The starting design was a 78-residue minibinder against a DUF4286 domain-containing protein from Saprospira.

Target: MFILNITHKVDADILQEWKNWMQEEHIPAIMDTQLFTDFKFTKVLFPRDEEGASFAIQLHCPELRLLQRFQAKFSNDFQAQMAQKYGTKCLSFRTVLELQ

Starting design: SERKVRVRFVDFDDLDLLRRRLGNPEIQEVIRKVEEVFEEIERRDFSEEEAQELPFKVLSEIYRVLKRIREKEEEKKQ

Here is the predicted structure of the unmutated complex.
């Protein structure tokens, strides 16, 4: 079992627009690649944010090769789309986790 | 016992934004810290909790520095 975890740090003044875009466009487009079986979209409550807000999407993938396909074919375009819309007001850090 | 995870891959999606500002000593320090995190990930396994907290710590530091720089850039335009 593999998880693509993408943690976002989002400026307060764009937060509601960003959340709407994530739920209505970005996440559905990622799931439409059919490379992930499930997702969780959660607010990171701890540690407390002093500025902005932190949210994570965790994309569940049964096989590493499917996740590697996502990274090779789609990931850069999805990252570029977010960067073009939000610039430095939304930063993200991704990790690929293997559950033991 | 606590579930462990192996970190198979890591990437900071906005690294180019930092590299464009390398003349700033705070940016140089942030890049160094990000690179240390990449090296640590290669050396060990993490608890599930540690693996979730790691991106938060990195992003919070980067965000604080970039926001301060952005605010100074906006002041120059006024």
């Amino acid at each position: 079992m593999f998880i693509l975890n993408i943690t976002h740090k989002v400026d307060a003044d764009i937060l509601q627009e960003w959340k709407n875009w994530m739920q209505e466009e970005h996440i559905p487009a990622i799931m439409d690649t059919q490379l992930f079986t499930d997702f969780k979209f959660t607010k990171v409550l701890f540690p407390r944010d002093e500025e902005g807000a932190s949210f994570a999407i965790q994309l569940h993938c049964p096989e590493l090769r499917l996740l590697q396909r996502f990274q090779a074919k789609f990931s850069n375009d999805f990252q570029a789309q977010m960067a073009q819309k939000y610039g430095t007001k939304c930063l993200s850090f991704r990790t690929v986790l293997e559950l033991q | 016992s606590e579930r462990k995870v192996r970190v198979r891959f890591v990437d900071f999606d906005d690294l180019d934004l930092l590299r464009r500002r390398l003349g700033n000593p705070e940016i140089q320090e942030v890049i160094r810290k990000v690179e240390e995190v990449f090296e640590e990930i290669e050396r060990r396994d993490f608890s599930e909790e540690e693996a979730q907290e790691l991106p938060f710590k990195v992003l919070s530091e980067i965000y604080r520095v970039l926001k301060r720089i952005r605010e100074k850039e906006e002041e120059k335009k006024q």

The binder's strand paired backbone to backbone with the target strand running from Ser92 toward Gln100. Its third helix lay across the neighbouring sheet, covering target Thr7, Lys9, Leu91 and Phe93. All structures and outcomes described here were computed, and none was measured experimentally.

## Candidate 1

Consider p.Val10Tyr, p.Phe38Tyr, p.Gln52Ser and p.Arg70His. Binder Val10 and Phe38 had packed against target Phe93, with Val10 also reaching Thr95. Gln52 had grazed target Gln58, and Arg70 had bonded to target Asp11 and Thr88. The set greatly worsened predicted binding, and no reliable pose emerged. Crowding around Phe93 or loss of the arginine's salt bridge may have contributed.

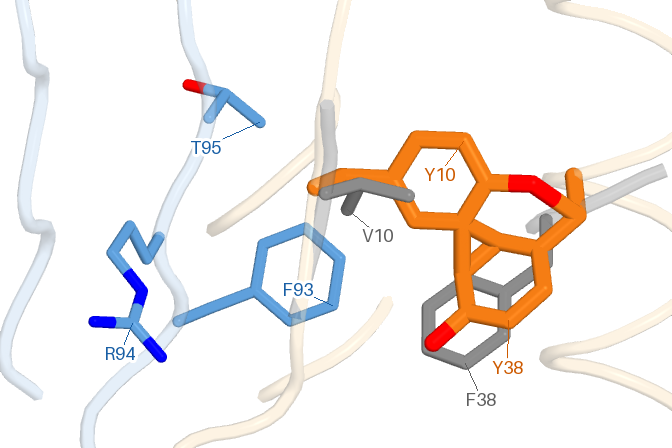
Mutations p.Val10Tyr and p.Phe38Tyr by target Phe93, Arg94 and Thr95, with old side chains gray, new ones orange and target residues blue. Only one of the repeated predictions is pictured each time, with dashes for its possible hydrogen bonds; the text counts only contacts that most of the models share.

## Candidate 2

Here p.Arg6Thr, p.Asp14Met, p.Ala51Phe and p.Pro55Ser were examined. Binder Arg6 had paired with target Glu98, Asp14 with the backbone of target Ser92, while Ala51 touched target Leu97 and Pro55 target Thr7 and Phe93. Modelled binding was diminished. Thr6 and Phe51 gained contacts with target Gln100 and Thr95, respectively, but Ser55 lost Thr7. Binder Met14 and Asp13 each lost a hydrogen bond to the Ser92 backbone, suggesting a frayed strand pairing.

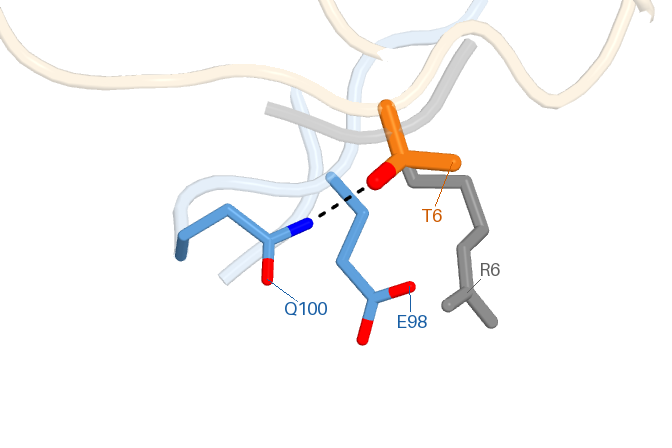
Mutation p.Arg6Thr near target Glu98 and Gln100.

## Candidate 3

Mutations p.Arg6Lys, p.Phe9Ala and p.Ala51Tyr altered residues that had touched target Glu98, Arg94 and Val96, and Leu97, respectively. Given these changes, the candidate was expected to roughly equal the current lead in binding, and it was not retained. Binder Lys6 and Ala9 kept their backbone pairing. Ala9 lost target Arg94, perhaps offsetting Tyr51's new hydrogen bond to target Thr95 and packing on Asn5.

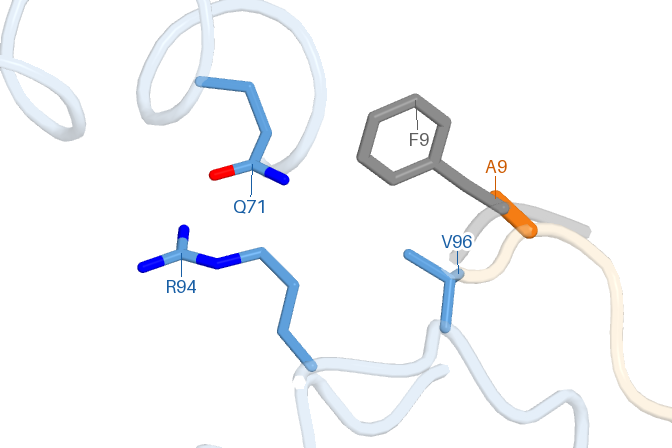
Mutation p.Phe9Ala near target Gln71, Arg94 and Val96.

## Candidate 4

This candidate combined p.Arg6Met, beside target Glu98, and p.Ala51Tyr, beside Leu97, with p.Leu59Val. Binder Leu59 had bridged target Thr7 to Lys9 and Leu91 to Phe93. Scoring suggested poorer binding. Met6 kept its pairing and Tyr51 again bonded to target Thr95, but Val59 no longer reached target Thr7, His8 or Leu91. The shorter side chain probably underfilled this central site.

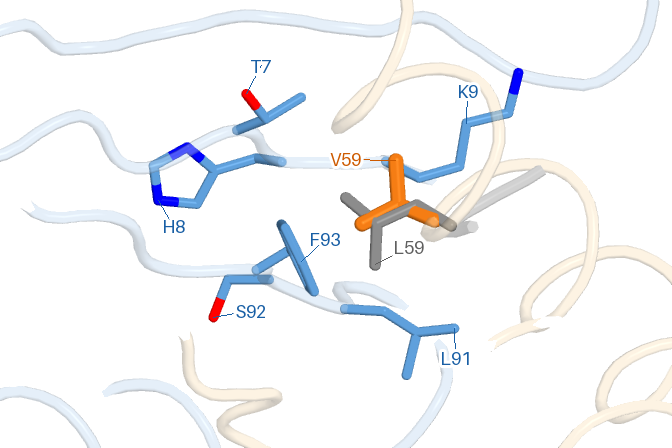
Mutation p.Leu59Val among target Thr7, His8, Lys9, Leu91, Ser92 and Phe93.

## Candidate 5

Next came p.Phe12Arg, p.Val58Arg, p.Tyr63Phe and p.Lys67Arg. Binder Phe12 and Val58 had rested on target Phe93, Tyr63 had hydrogen-bonded to target Asp11, and Lys67 had brushed target Glu51. In silico, affinity declined sharply relative to the current lead, and the complex could not be placed reliably. Burying two positive charges beside Phe93 was a plausible cause.

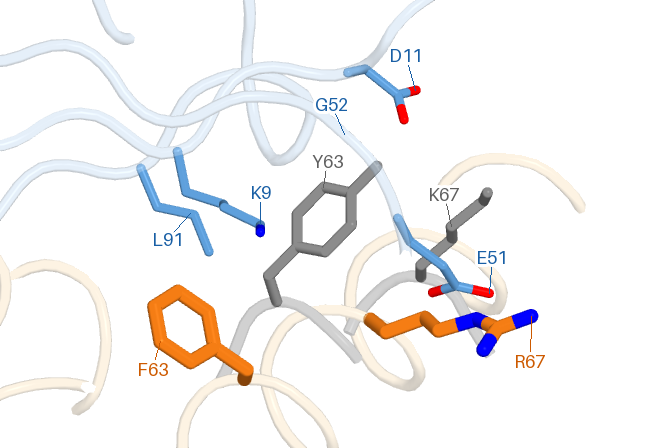
Mutations p.Tyr63Phe and p.Lys67Arg, overlaid on the earlier pose, near target Lys9, Asp11, Glu51 and Leu91.

## Candidate 6

Consider p.Phe12Gln, p.Leu17Ile, p.Phe56Arg and p.Tyr63Leu. Binder Phe12 had touched target Phe93, Leu17 target Thr88, Phe56 target Pro47, Asp49 and Ser54, and Tyr63 the patch around target Lys9 and Asp11. Together they severely worsened predicted binding, leaving no trustworthy pose. Removing three interface rings at once may have cost too much packing.

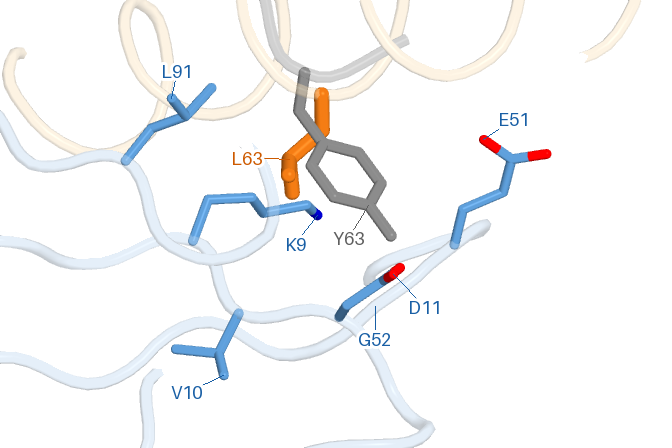
Mutation p.Tyr63Leu, overlaid on the earlier pose, near target Lys9, Asp11, Glu51 and Leu91.

## Candidate 7

Here p.Val5Ile, p.Arg6Lys and p.Asp14Asn were examined. The original residues had contacted target Leu97, Glu98, and Leu91 and Ser92, respectively. Predicted binding was enhanced, and all three mutations passed into the new lead. Binder Ile5 extended to target Leu99, while Lys6 and Asn14 preserved the earlier contacts. Extra hydrophobic packing or removal of the aspartate's charge could have helped, although neither was tested alone.

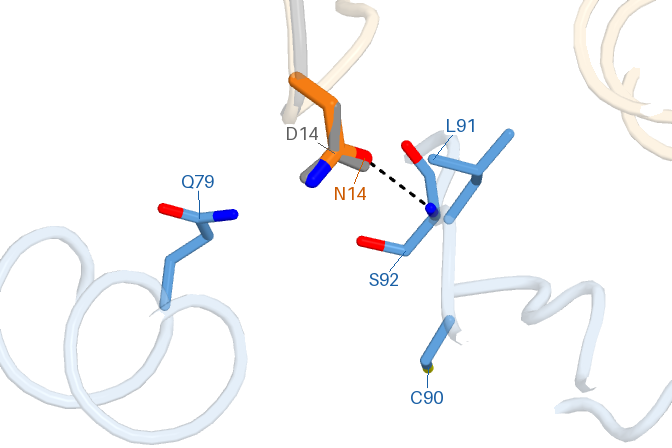
Mutation p.Asp14Asn near target Gln79, Cys90, Leu91 and Ser92.

## Candidate 8

Mutations p.Phe9Trp, p.Phe56Tyr, p.Leu59Gly and p.Tyr63Phe affected residues lying against target Arg94 and Val96, the Pro47 loop, the central sheet, and Lys9 and Asp11, respectively. The candidate was expected to fall far short of the current lead in binding. Binder Trp9 reached target Gln71, and Tyr56 added hydrogen bonds to target Lys9, Pro47 and Ser54. However, Gly59 scarcely met the target and Phe63 lost the Asp11 hydrogen bond. Glycine probably left a cavity and destabilized the helix.

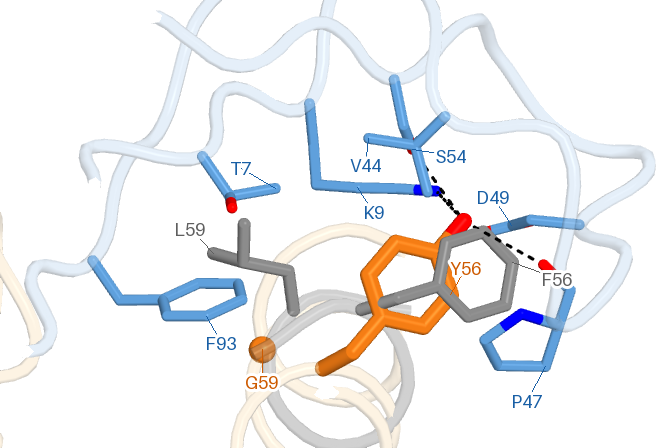
Mutations p.Phe56Tyr and p.Leu59Gly near target Thr7, Lys9, Pro47, Ser54 and Phe93.

## Candidate 9

This candidate carried p.Phe9Ala, p.Asp45Ile, p.Ala51Tyr and p.Phe56Ala. Binder Phe9 had covered target Arg94 and Val96, and Phe56 target Pro47, Asp49 and Ser54. Ala51 had skimmed target Leu97, while Asp45 had no persistent contact. Scoring suggested better binding, and all four were carried forward.

Ala9 retained target Val96, Ala56 made only glancing contacts, and Ile45 made no steady ones. Tyr51 packed on target Asn5, Thr95 and Leu97 and hydrogen-bonded to Thr95. Because Ala9 and Tyr51 had brought no net gain in candidate 3, the changes at 45 and 56 may have mattered, perhaps by letting the helix settle.

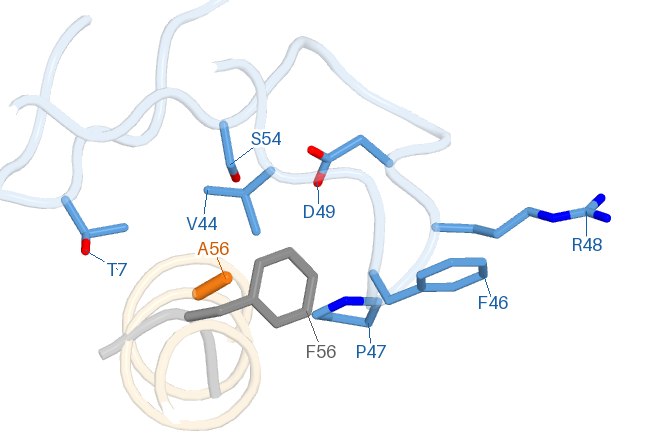
Mutation p.Phe56Ala near target Thr7, Val44, Phe46, Pro47, Asp49 and Ser54.

## Candidate 10

Mutations p.Pro55Arg, p.Ile62Met, p.Leu66Ala and p.Lys67Arg all lay in the third helix. Binder Pro55 had touched target Thr7 and Phe93, Ile62 and Leu66 had touched target Leu91, and Lys67 had formed a salt bridge with target Glu51. In silico, affinity improved over the current lead, and all four were kept.

The pose shifted. Arg55 retained proline's packing and hydrogen-bonded to target Asn5. Met62 spread across target Lys9 and Leu91 to Phe93, Ala66 met Lys9, and Arg67 lost steady contact. Binder Asn14 now bonded to target Gln79, while Leu59 and Tyr63 moved toward the target's Pro47 loop. The benefit probably reflected this collective repacking.

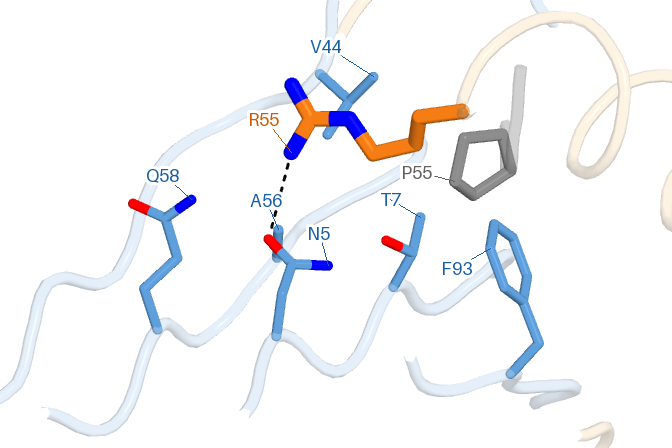
Mutation p.Pro55Arg near target Asn5, Thr7, Gln58 and Phe93.

## Candidate 11

Consider p.Val7Leu, p.Tyr51Leu, p.Leu59Tyr and p.Met62Tyr. Binder Val7 and Tyr51 had shared target Leu97, with Tyr51 also bonding to Asn5 and Thr95. Leu59 and Met62 had flanked target Phe93. Predicted binding worsened greatly. Leu7 moved to target Thr95, Leu51 lost both hydrogen bonds, Tyr59 lost target Ser54, and Tyr62 lost target Lys9 despite bonding to Ser92. Two rigid rings may have fitted less well than the aliphatic chains.

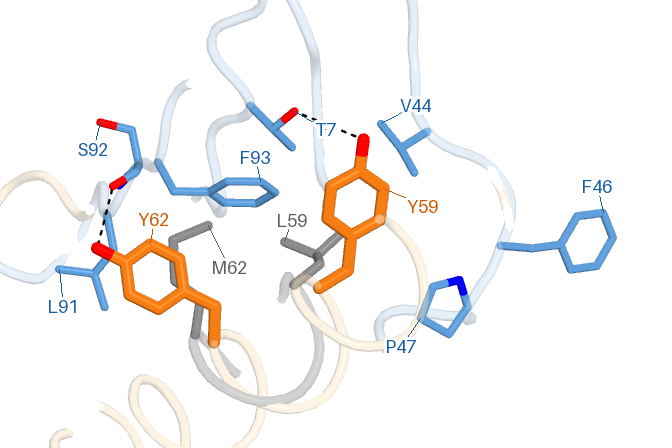
Mutations p.Leu59Tyr and p.Met62Tyr near target Thr7, Val44, Pro47, Leu91, Ser92 and Phe93.

## Candidate 12

Here p.Lys4Asn, p.Tyr51Pro, p.Arg55Met and p.Val58Trp were examined. Binder Lys4 had paired with target Gln100, Tyr51 and Arg55 had hydrogen-bonded to target Asn5, and Val58 had packed on target Phe93. Modelled binding was greatly diminished. Asn4 kept its backbone pairing, but Pro51 touched only target Leu97, Met55 offered packing alone, and Trp58 hardly met Phe93. Losing the polar links to target Asn5 and Thr95 probably contributed.

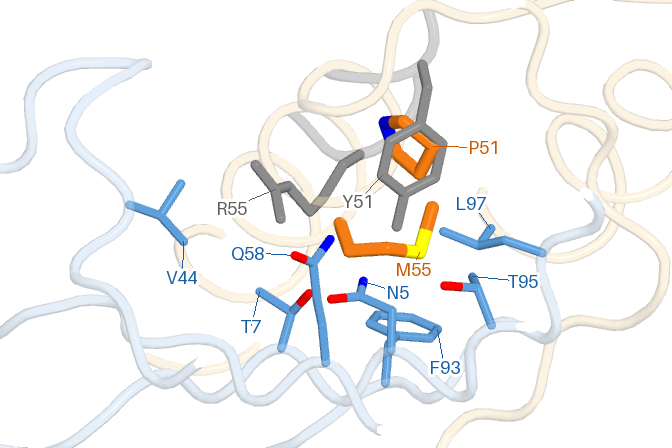
Mutations p.Arg55Met and p.Tyr51Pro near target Asn5, Thr7, Phe93, Thr95 and Leu97.

## Candidate 13

Mutations p.Arg3Glu, p.Leu17Lys, p.Leu59His and p.Val65Thr replaced residues packed against target Leu99, Gly87 and Thr88, the surface around Val44 and Phe93, and Leu91, respectively. The candidate was expected to bind far less well than the current lead, and no dependable pose was found. Three hydrophobic contact residues had become polar, which probably made their burial costly.

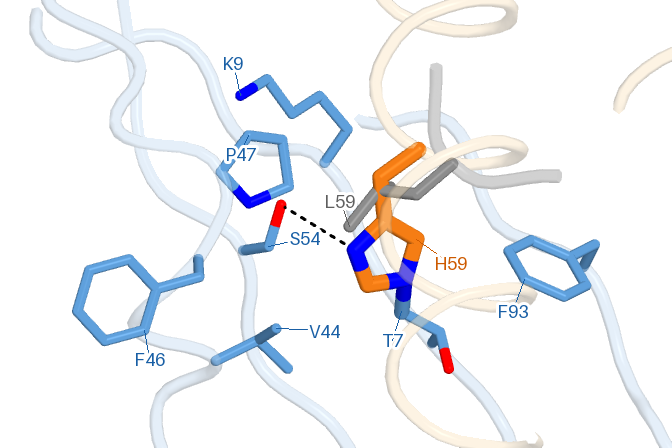
Mutation p.Leu59His near target Thr7, Val44, Pro47, Ser54 and Phe93.

## Candidate 14

This candidate combined p.Ile5Arg, p.Leu18Phe and p.Tyr63Ala. Binder Ile5 had packed on target Leu97 and Leu18 had grazed target Leu91. Tyr63 had touched target Lys9 and Asp49 and hydrogen-bonded to Pro47 and Ser54. Scoring suggested much poorer binding. Phe18 engaged Leu91, but Arg5 exchanged Leu97 for Leu99, and Ala63 retained only Lys9. Reduced hydrophobic packing at 5 and 63 was a likely contributor.

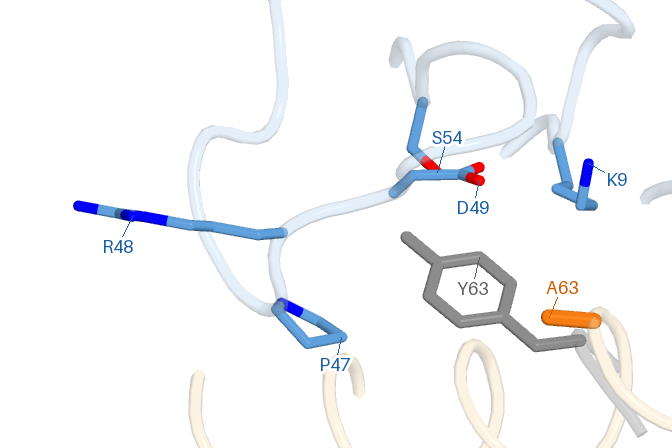
Mutation p.Tyr63Ala near target Lys9, Pro47, Asp49 and Ser54.

## Candidate 15

Next came p.Lys4Pro, p.Arg44Lys and p.Tyr63Ile. Binder Lys4 had paired with target Gln100, Arg44 had no lasting contact, and Tyr63 had spanned target Lys9 and the Pro47 loop. In silico, affinity was about on par with the current lead, which stayed in place. Pro4 kept Gln100 and Lys44 remained unengaged. Ile63 packed on target Lys9 and Asp49 without tyrosine's hydrogen bonds, suggesting that bulk could suffice in this pose.

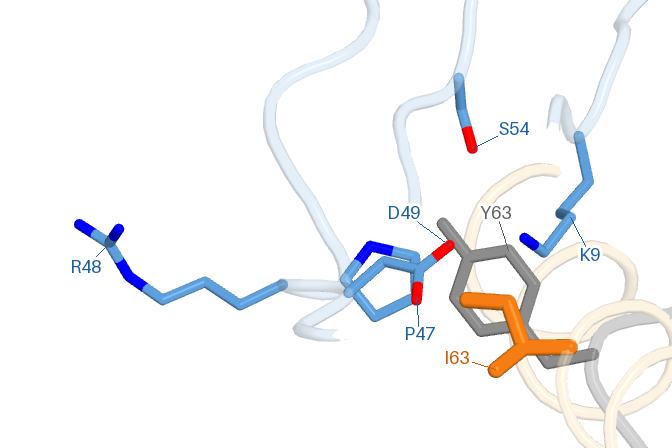
Mutation p.Tyr63Ile near target Lys9, Pro47, Asp49 and Ser54.

## Candidate 16

Consider p.Asp11Glu, p.Tyr51Pro and p.Glu73His. Binder Asp11 had paired with target Arg94, Tyr51 had engaged target Asn5, Thr95 and Leu97, and Glu73 had brushed target Thr88. These greatly worsened predicted binding. The pose shifted, and although Glu11 added packing on Arg94, neither Pro51 nor His73 held a steady contact. Loss of the tyrosine was the likeliest explanation. Binder Asn14 also left target Gln79, though candidate 15 had tolerated losing those hydrogen bonds.

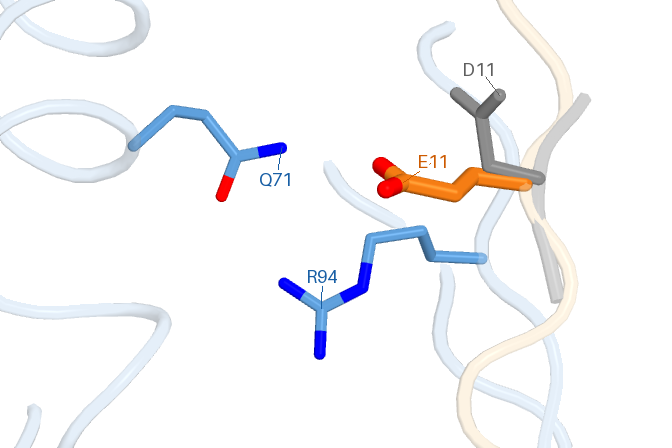
Mutation p.Asp11Glu near target Gln71 and Arg94.

## What the predictions favored

Candidate 10, incorporating the mutations of candidates 7 and 9, was the best design overall. It had a confidently modelled interface and was predicted to bind far better than the starting design.

Final design: SERKIKVRAVDFDNLDLLRRRLGNPEIQEVIRKVEEVFEEIERRIFSEEEYQELRAKVLSEMYRVARRIREKEEEKKQ

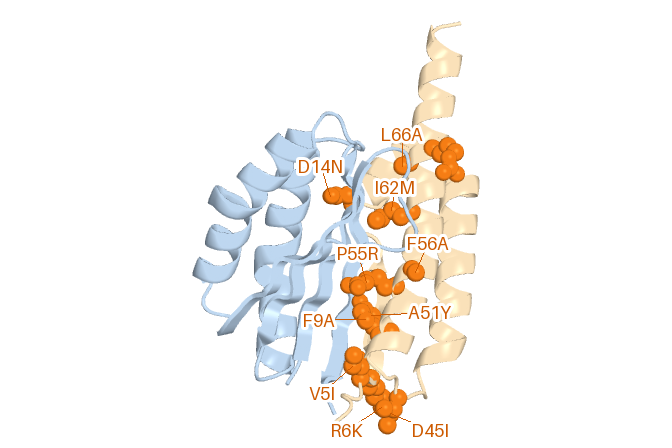
The final complex, with the target pale blue, the binder pale orange and side chains differing from the start as orange spheres.

The predictions favored a binder strand paired along target Ser92 to Gln100, with hydrophobic Ile5 and Val7 on target Leu97. Binder Arg8 and Asp13 supplied salt bridges to target Glu98 and Arg94. Positions 6 and 9, which paired through their backbones, tolerated substitution.

Around target Phe93, the preferred surface was nonpolar: binder Phe12, Val58, Leu59 and a flexible Met62. Binder Tyr51 and Arg55 combined packing with hydrogen bonds to target Asn5 and, for the tyrosine, Thr95. Alanine sufficed at binder positions 56 and 66, while 63 appeared to need bulk, either tyrosine or isoleucine in the final pose.

Because mutations were tested in groups, individual preferences remained inferences. The predictions argued against charged or polar replacements for the binder's nonpolar contacts with target Phe93, smaller or aromatic substitutes for binder Leu59, and loss of binder Tyr51 once it was in place.